Engineer: The target is a TLDc domain-containing protein from Plasmodium: MKNTVVRIKAELENVKRLFCDDEYLWIFNIRDSTSSLTRDNIQFRKTDILEIPNSRGTANFMIKWTEYPKYSTINFVNRKNKKKKKKKKGGFFFFFGGGIELIDFFPSNNFIVEDTKGKLYYDVNLSDQNWCDYNEEHEMCVGIYNLEYEVN

The starting minibinder is: NEEVTQIILQLVAQGFTAQQILQMIIRNFKAQMAGAGGEDKEEVKEEFKMQIRILRQIFKELEEEAQQ

Predicted structure:
């Protein structure tokens, strides 16, 4: 079993938090731990429940690399992030890989932003590492800039 | 403002989303504010607010038409 951490960070303008809900679409490139076979652009949600054959366990994602009847799996792990510095906000997302290495993470288009006045912005797309909007009620720009992300 | 309305409608016709157009407007606003002097800043702000209002009205009308 391999623990994987996806770390994100960005510069924030009038943003209280940037987060993912249960409907967030996780997108990765992956590699088989033993054969180095790869699969690109696999997708799952933390609410996907797949029963593992001949096991009591479930997974958010499953793949069979060969005709041999053993499955490789990915599970989202619920862990609470530790306190962060105020100006740069980041997040950690934890995954267990059963026979899988997560290689690349790709930001999806359904992040959620809460601005400093409590307004929520859905379907936030950070594929270009930047996003902004305008809160008319409070006459303020809201923005996320220079998103960085890594898989460890 | 009719000129702003036509520019936004042209961008919609080219396939830009409301979010993409909004980001262009915000980016331009910030650039203009960085270059503007005191009194010019209030004019830049008022133009920006007008652009946002027009953008939101256009997409509100487009959404209403799509539901009919």

Where do they meet?

Analyst: The binder's second and third helices lie against target strands carrying Glu13, Asn130 through Tyr134, Glu139, Cys141 and Tyr145, with Asp123, Asn125 and Glu136 in nearby loops. The structures are computed, as is every verdict on whether binding rises, falls or holds; nothing is measured. Each step mutates the template, meaning the best design so far.

Engineer: What are valine in place of Gln23 and lysine in place of Arg56 likely to do to binding?

Analyst: Likely diminish it. Val23 still touches the target's Cys132. But Arg56, on helix 3, forms salt bridges with the target's Asp133 and Glu136 and a hydrogen bond to its Tyr134 backbone, whereas lysine only grazes Glu136. The binder's Ile52 loses its contacts too. Arginine's broad, branched tip probably matters, though the two mutations aren't separated.

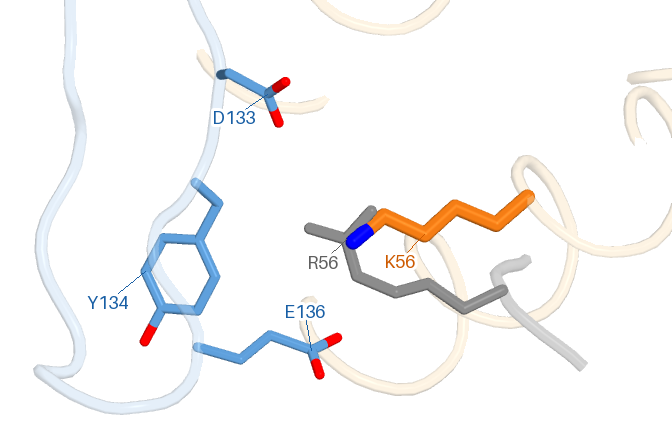
Lysine in place of Arg56 beside Asp133, Tyr134 and Glu136, with the old side chain gray, the new one orange and target residues blue. The close-ups each come from a single predicted structure, whose polar contacts are dashed; only those that persist from model to model count as bonds in the text.

Engineer: Say whether methionine in place of Gln23, with glutamine in place of Arg56, raises predicted binding.

Analyst: It doesn't; it lowers it sharply. No reliable bound arrangement emerges. Neutral glutamine cannot form arginine's salt bridges, a plausible cause, but methionine may contribute.

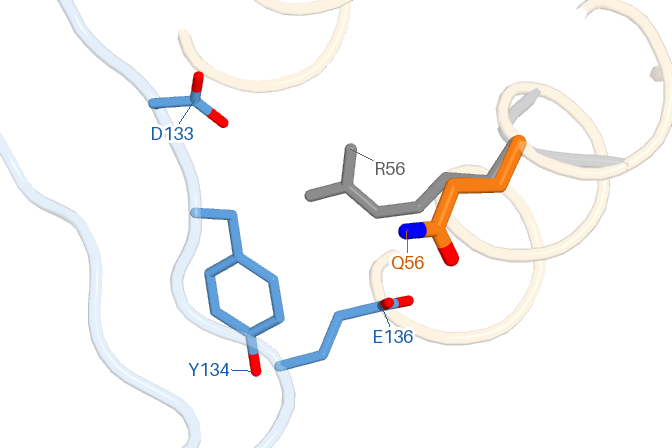
Glutamine in place of Arg56, overlaid on the template's pose near the target's Asp133, Tyr134 and Glu136.

Engineer: With glutamate in place of Lys49 and lysine in place of Arg56, does the binder hold on more or less avidly?

Analyst: Much less avidly, the prediction suggests, and it can't be placed with confidence. Lys49, on helix 3, pairs with the target's Glu139, which would be expected to repel glutamate. That may compound the loss of arginine.

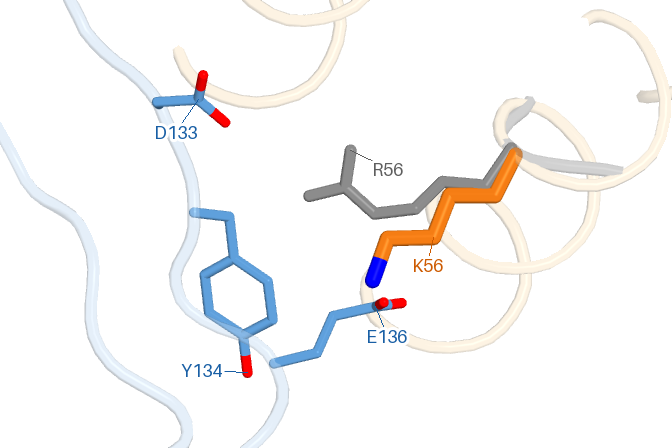
Lysine in place of Arg56, superimposed on the template's pose by the target's Asp133, Tyr134 and Glu136.

Engineer: Indicate whether glutamate in place of Leu22, plus histidine in place of Arg56, raises, lowers or preserves binding.

Analyst: Lowers it, in the model, and the binder sits differently. Leu22, on helix 2, rests against the target's Asp133; glutamate ends up near the like-charged Glu13. His56 lies on the target's Tyr145, without the old salt bridges. Either mutation could be responsible.

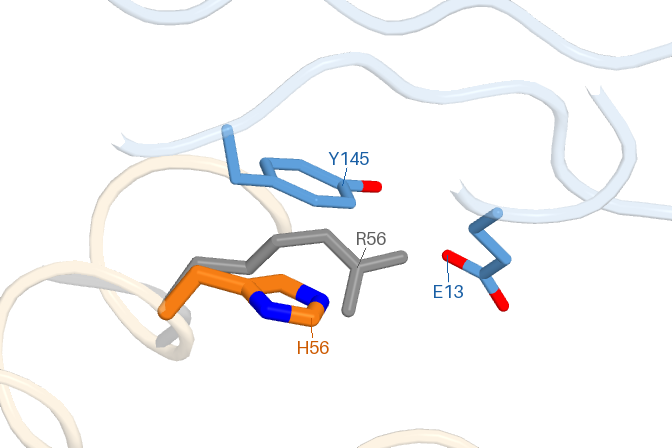
Histidine in place of Arg56, with the old binder laid onto the new pose and the target's Glu13 and Tyr145 drawn.

Engineer: What happens to binding if we go with tyrosine in place of Ile52?

Analyst: Predicted binding gets far weaker, with no dependable docking. Ile52 fits against the target's Tyr134 and Glu136, one helical turn from the binder's Arg56. A long, rigid ring may not fit there.

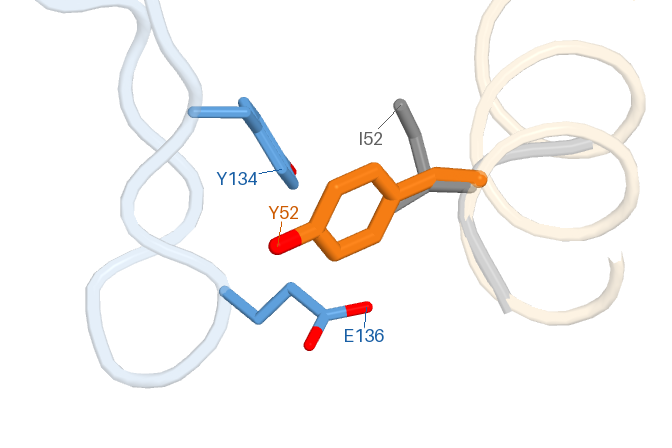
Tyrosine in place of Ile52, set onto the template's pose beside the target's Tyr134 and Glu136.

Engineer: What's arginine in place of Lys30 likely to do?

Analyst: Likely diminish binding a great deal. Both side chains reach from helix 2 to pair with the target's Glu13 and touch Cys141, but arginine loses the hydrogen bond to Tyr145. Positive charge alone appears insufficient, and lysine's compact tip may fit better.

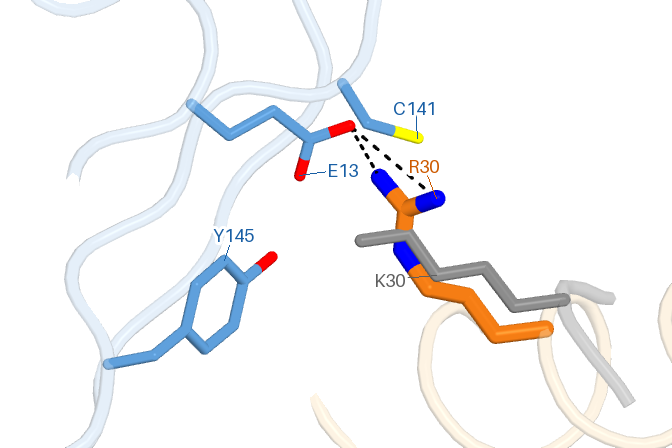
Arginine in place of Lys30 among the target's Glu13, Cys141 and Tyr145.

Engineer: Say whether methionine in place of Arg27 and phenylalanine in place of Lys45 raise binding.

Analyst: They do, by the prediction, and this becomes the template. Neither original residue touches the target consistently, nor does Met27. Phe45, on helix 3, now lies against the target's Glu139, while the binder's Arg56 loses its packing on Glu136 but keeps the salt bridge. The new contact may help, but the credit belongs to the pair.

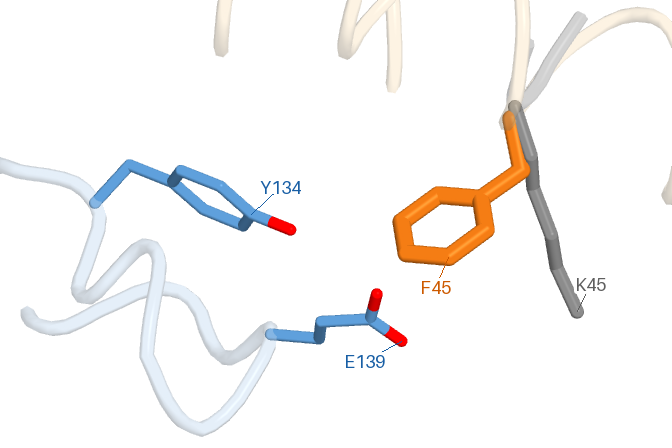
Phenylalanine in place of Lys45 near the target's Tyr134 and Glu139.

Engineer: After methionine in place of Phe45, is binding more or less avid?

Analyst: Less avid, the model suggests. Methionine gives up the target's Glu139 and only brushes Tyr134. The binder's Lys49 gains packing against Glu139, but its Lys30 loses the hydrogen bond to Tyr145. Which shift matters is unclear. Phenylalanine stays.

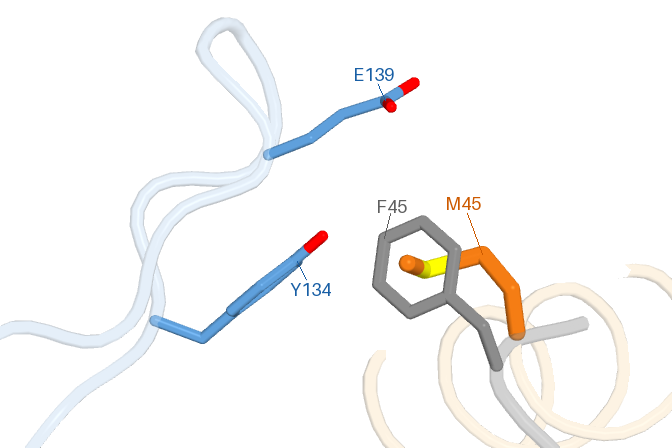
Methionine in place of Phe45, shown with the target's Tyr134 and Glu139.

Engineer: Does methionine in place of Ile26 raise, lower or preserve binding?

Analyst: Preserves it, as modelled. Ile26, in the middle of helix 2, covers the target's Cys132 and Asp133. Methionine also reaches Tyr134 and Cys141, although the binder's Ile52 slips off Glu136. Wider contact brings no evident gain, so isoleucine remains.

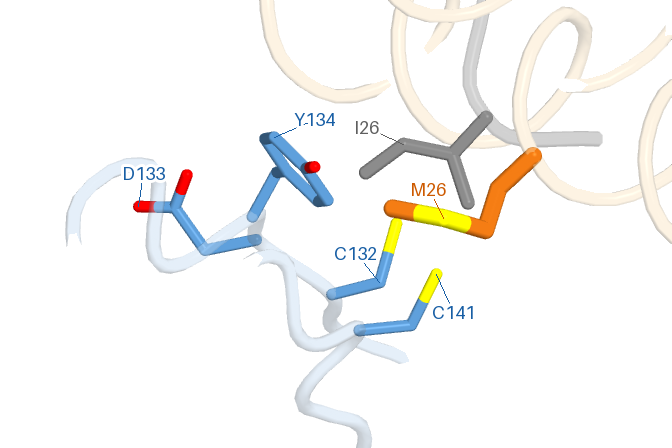
Methionine in place of Ile26 against the target's Cys132, Asp133, Tyr134 and Cys141.

Engineer: What happens if we go with tyrosine in place of Ala18?

Analyst: Nothing really; predicted binding is roughly unchanged. Neither residue engages the target from this spot early in helix 2. Elsewhere, the target's Glu136 trades contact with the binder's Ile52 for a salt bridge with Arg53. The template keeps alanine.

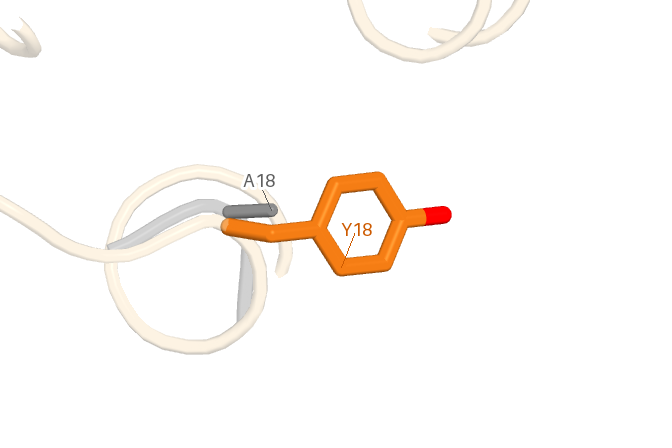
Tyrosine in place of Ala18, with no target residue close enough to draw.

Engineer: What's histidine in place of Arg53 likely to do to binding?

Analyst: Likely nothing. In the template, this helix 3 arginine has no lasting contact with the target, and histidine makes none either, so there seems little to lose. It isn't carried forward.

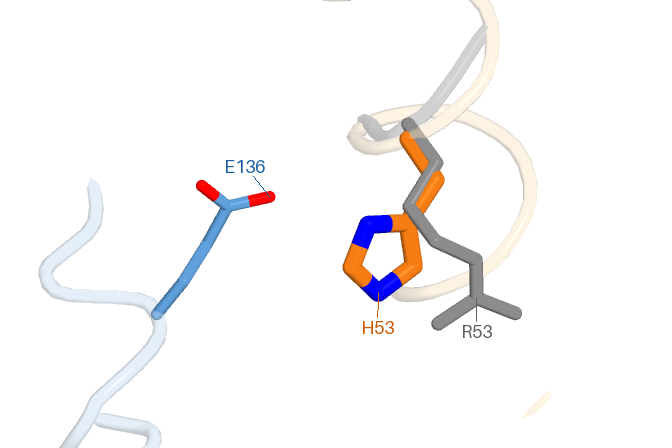
Histidine in place of Arg53 near the target's Glu136.

Engineer: Say whether asparagine in place of Gln19 raises binding.

Analyst: It doesn't; computed binding is flat. Gln19, on helix 2, hydrogen-bonds to the backbone of the target's Cys132. The shorter asparagine merely skims Trp131, Cys132 and Asp133, so that bond looks dispensable. Glutamine stays.

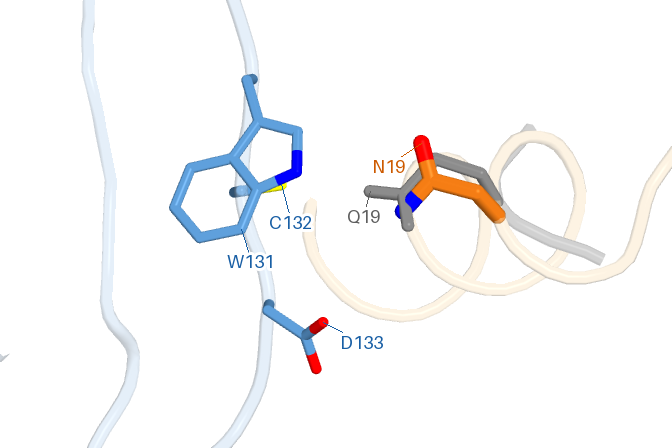
Asparagine in place of Gln19 beside the target's Trp131, Cys132 and Asp133.

Engineer: After phenylalanine in place of Gln23, does the binder bind more or less avidly?

Analyst: More avidly, the prediction says, making this the new template. Glutamine touches only the target's Cys132, while the ring spans Asn130, Cys132 and Tyr145. The binder's Met27 now meets Tyr145 as well, and its Gln19 meets Trp131. Covering this partly nonpolar patch with a hydrophobic side chain plausibly explains the gain.

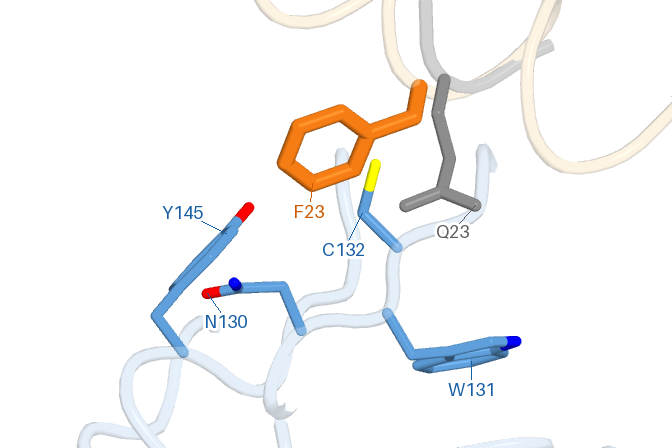
Phenylalanine in place of Gln23 with the target's Asn130, Trp131, Cys132 and Tyr145.

Engineer: Indicate whether methionine in place of Leu22 raises, lowers or preserves binding.

Analyst: Raises it, computationally, so the template takes it on. Methionine rests on the target's Asp133 just as leucine does. The binder's Gln19, however, switches its hydrogen bonding from the backbone of Cys132 to that of Asp123 and Asn125. A more flexible neighbor might permit that, but the contacts at position 22 don't explain the improvement.

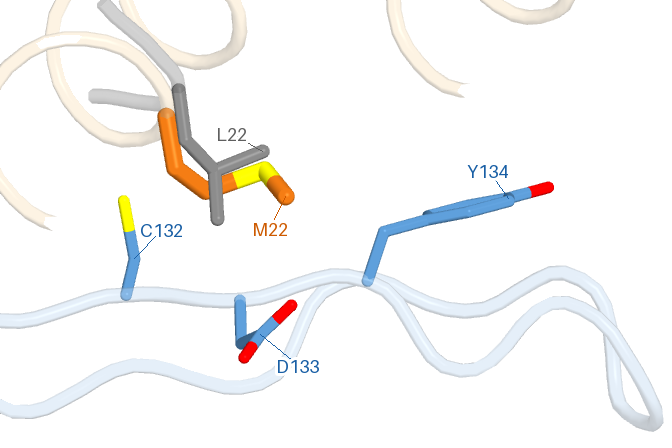
Methionine in place of Leu22 by the target's Cys132, Asp133 and Tyr134.

Engineer: What happens with leucine in place of Ile26 and aspartate in place of Lys30?

Analyst: Binding is predicted to get much weaker. Leucine keeps the target's Cys132 and exchanges Asp133 for Cys141. Aspartate, short and negative, loses lysine's hold on Glu13, Cys141 and Tyr145, and extra packing elsewhere doesn't compensate. Given the result with arginine at position 30, losing lysine is the likelier cause, though leucine isn't tested alone.

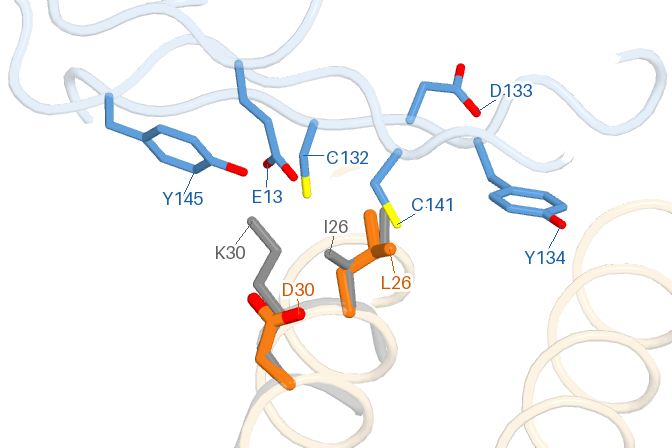
Leucine in place of Ile26 and aspartate in place of Lys30, facing target residues including Glu13, Cys132, Cys141 and Tyr145.

Engineer: What's leucine in place of Phe23 likely to do?

Analyst: Likely little or nothing. Leucine retains the target's Cys132 but lets go of Asn130 and Tyr145, while the binder's Arg56 regains packing on Glu136. Hydrophobic bulk may therefore matter more here than the ring's reach. Phenylalanine is retained.

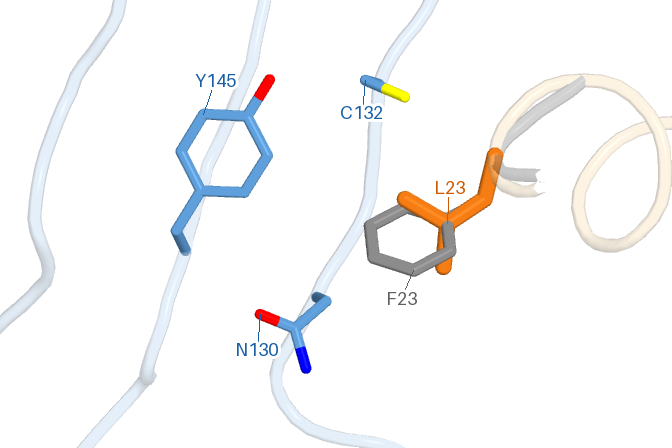
Leucine in place of Phe23 near the target's Asn130, Cys132 and Tyr145.

Engineer: Say whether glutamine in place of Met27, with tryptophan in place of Phe48, raises binding.

Analyst: It doesn't; the modelled binding falls. Met27 lies on the target's Tyr145, which polar glutamine hardly reaches. Trp48, on helix 3, keeps phenylalanine's contact with Tyr134 and adds Cys141, while the binder's Phe29 loses Cys141. New polar links to the target's Asp128 and Glu136 don't make up for it. Crowding by tryptophan, losing methionine, or both could be the cause.

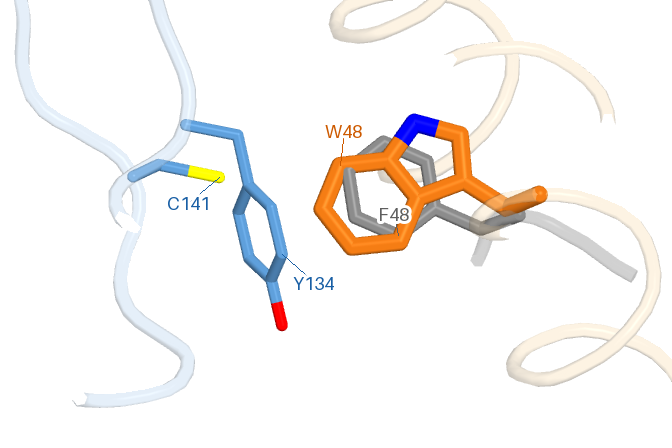
Tryptophan in place of Phe48 beside the target's Tyr134 and Cys141.

Engineer: After tyrosine in place of Phe23, is binding more or less avid?

Analyst: Apparently neither; predicted binding looks unchanged. Both rings cover the target's Asn130, Cys132 and Tyr145, and the hydroxyl adds no hydrogen bond to the target. The template stands.

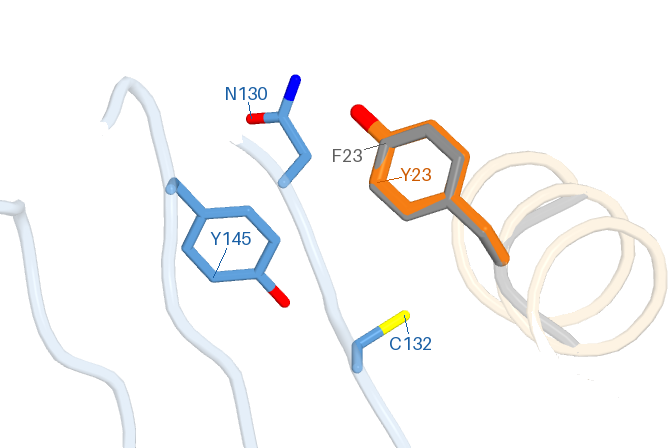
Tyrosine in place of Phe23 against the target's Asn130, Cys132 and Tyr145.

Engineer: Does leucine in place of Phe45 raise, lower or preserve binding?

Analyst: Preserves it, in the prediction, and it isn't adopted. Leucine loses the target's Glu139 and finds no stable partner, though the binder's Arg56 again packs against Glu136. So the ring's contact seems inessential, and the contacts don't explain why leucine is tolerated when methionine isn't.

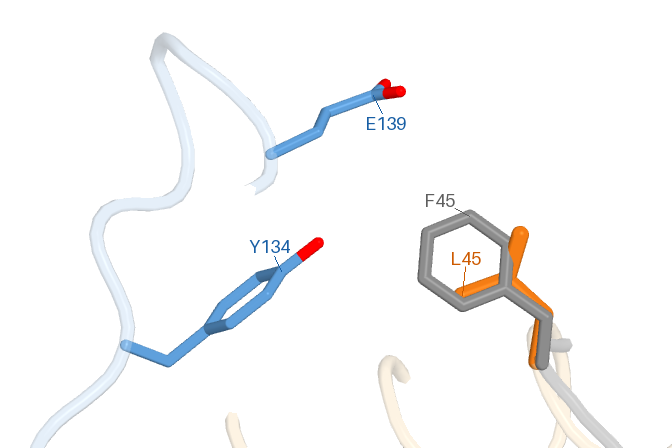
Leucine in place of Phe45 near the target's Tyr134 and Glu139.

Engineer: Which design comes out best?

Analyst: The one with methionine in place of Leu22 and Arg27, and phenylalanine in place of Gln23 and Lys45. It is predicted to bind far better than the start, with a confidently modelled interface: NEEVTQIILQLVAQGFTAQQIMFMIIMNFKAQMAGAGGEDKEEVFEEFKMQIRILRQIFKELEEEAQQ

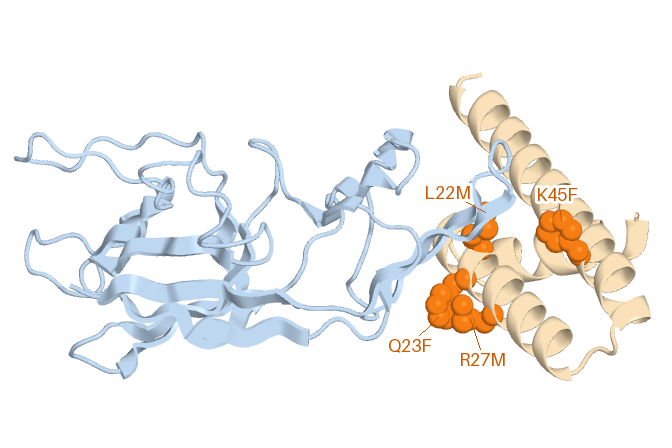
The final complex, target pale blue and binder pale orange, with side chains that differ from the start as orange spheres.

Engineer: So what does this target want from a binder?

Analyst: The predictions favor hydrophobic packing bordered by specific positive side chains. On the binder, keep Lys30 for the target's Glu13 and Tyr145. Keep Arg56 for Asp133 and Glu136, and Lys49 for Glu139, although those two are only altered in paired mutations.

Over the target's Cys132, binder position 23 suits phenylalanine, tyrosine or leucine, and 26 takes isoleucine or methionine. Methionine is favored at 22, and Met27 and Phe29 cover the target's Tyr145 and Cys141. On helix 3, keep Phe48 and Ile52 against the target's Tyr134, with phenylalanine or leucine at 45. Binder positions 18, 19 and 53 tolerate the substitutions tried.

The predictions argue against tyrosine at 52, methionine at 45 and, less certainly, acidic residues facing this acidic surface. They also warn against treating lysine and arginine as interchangeable, or assuming that more contact means stronger predicted binding.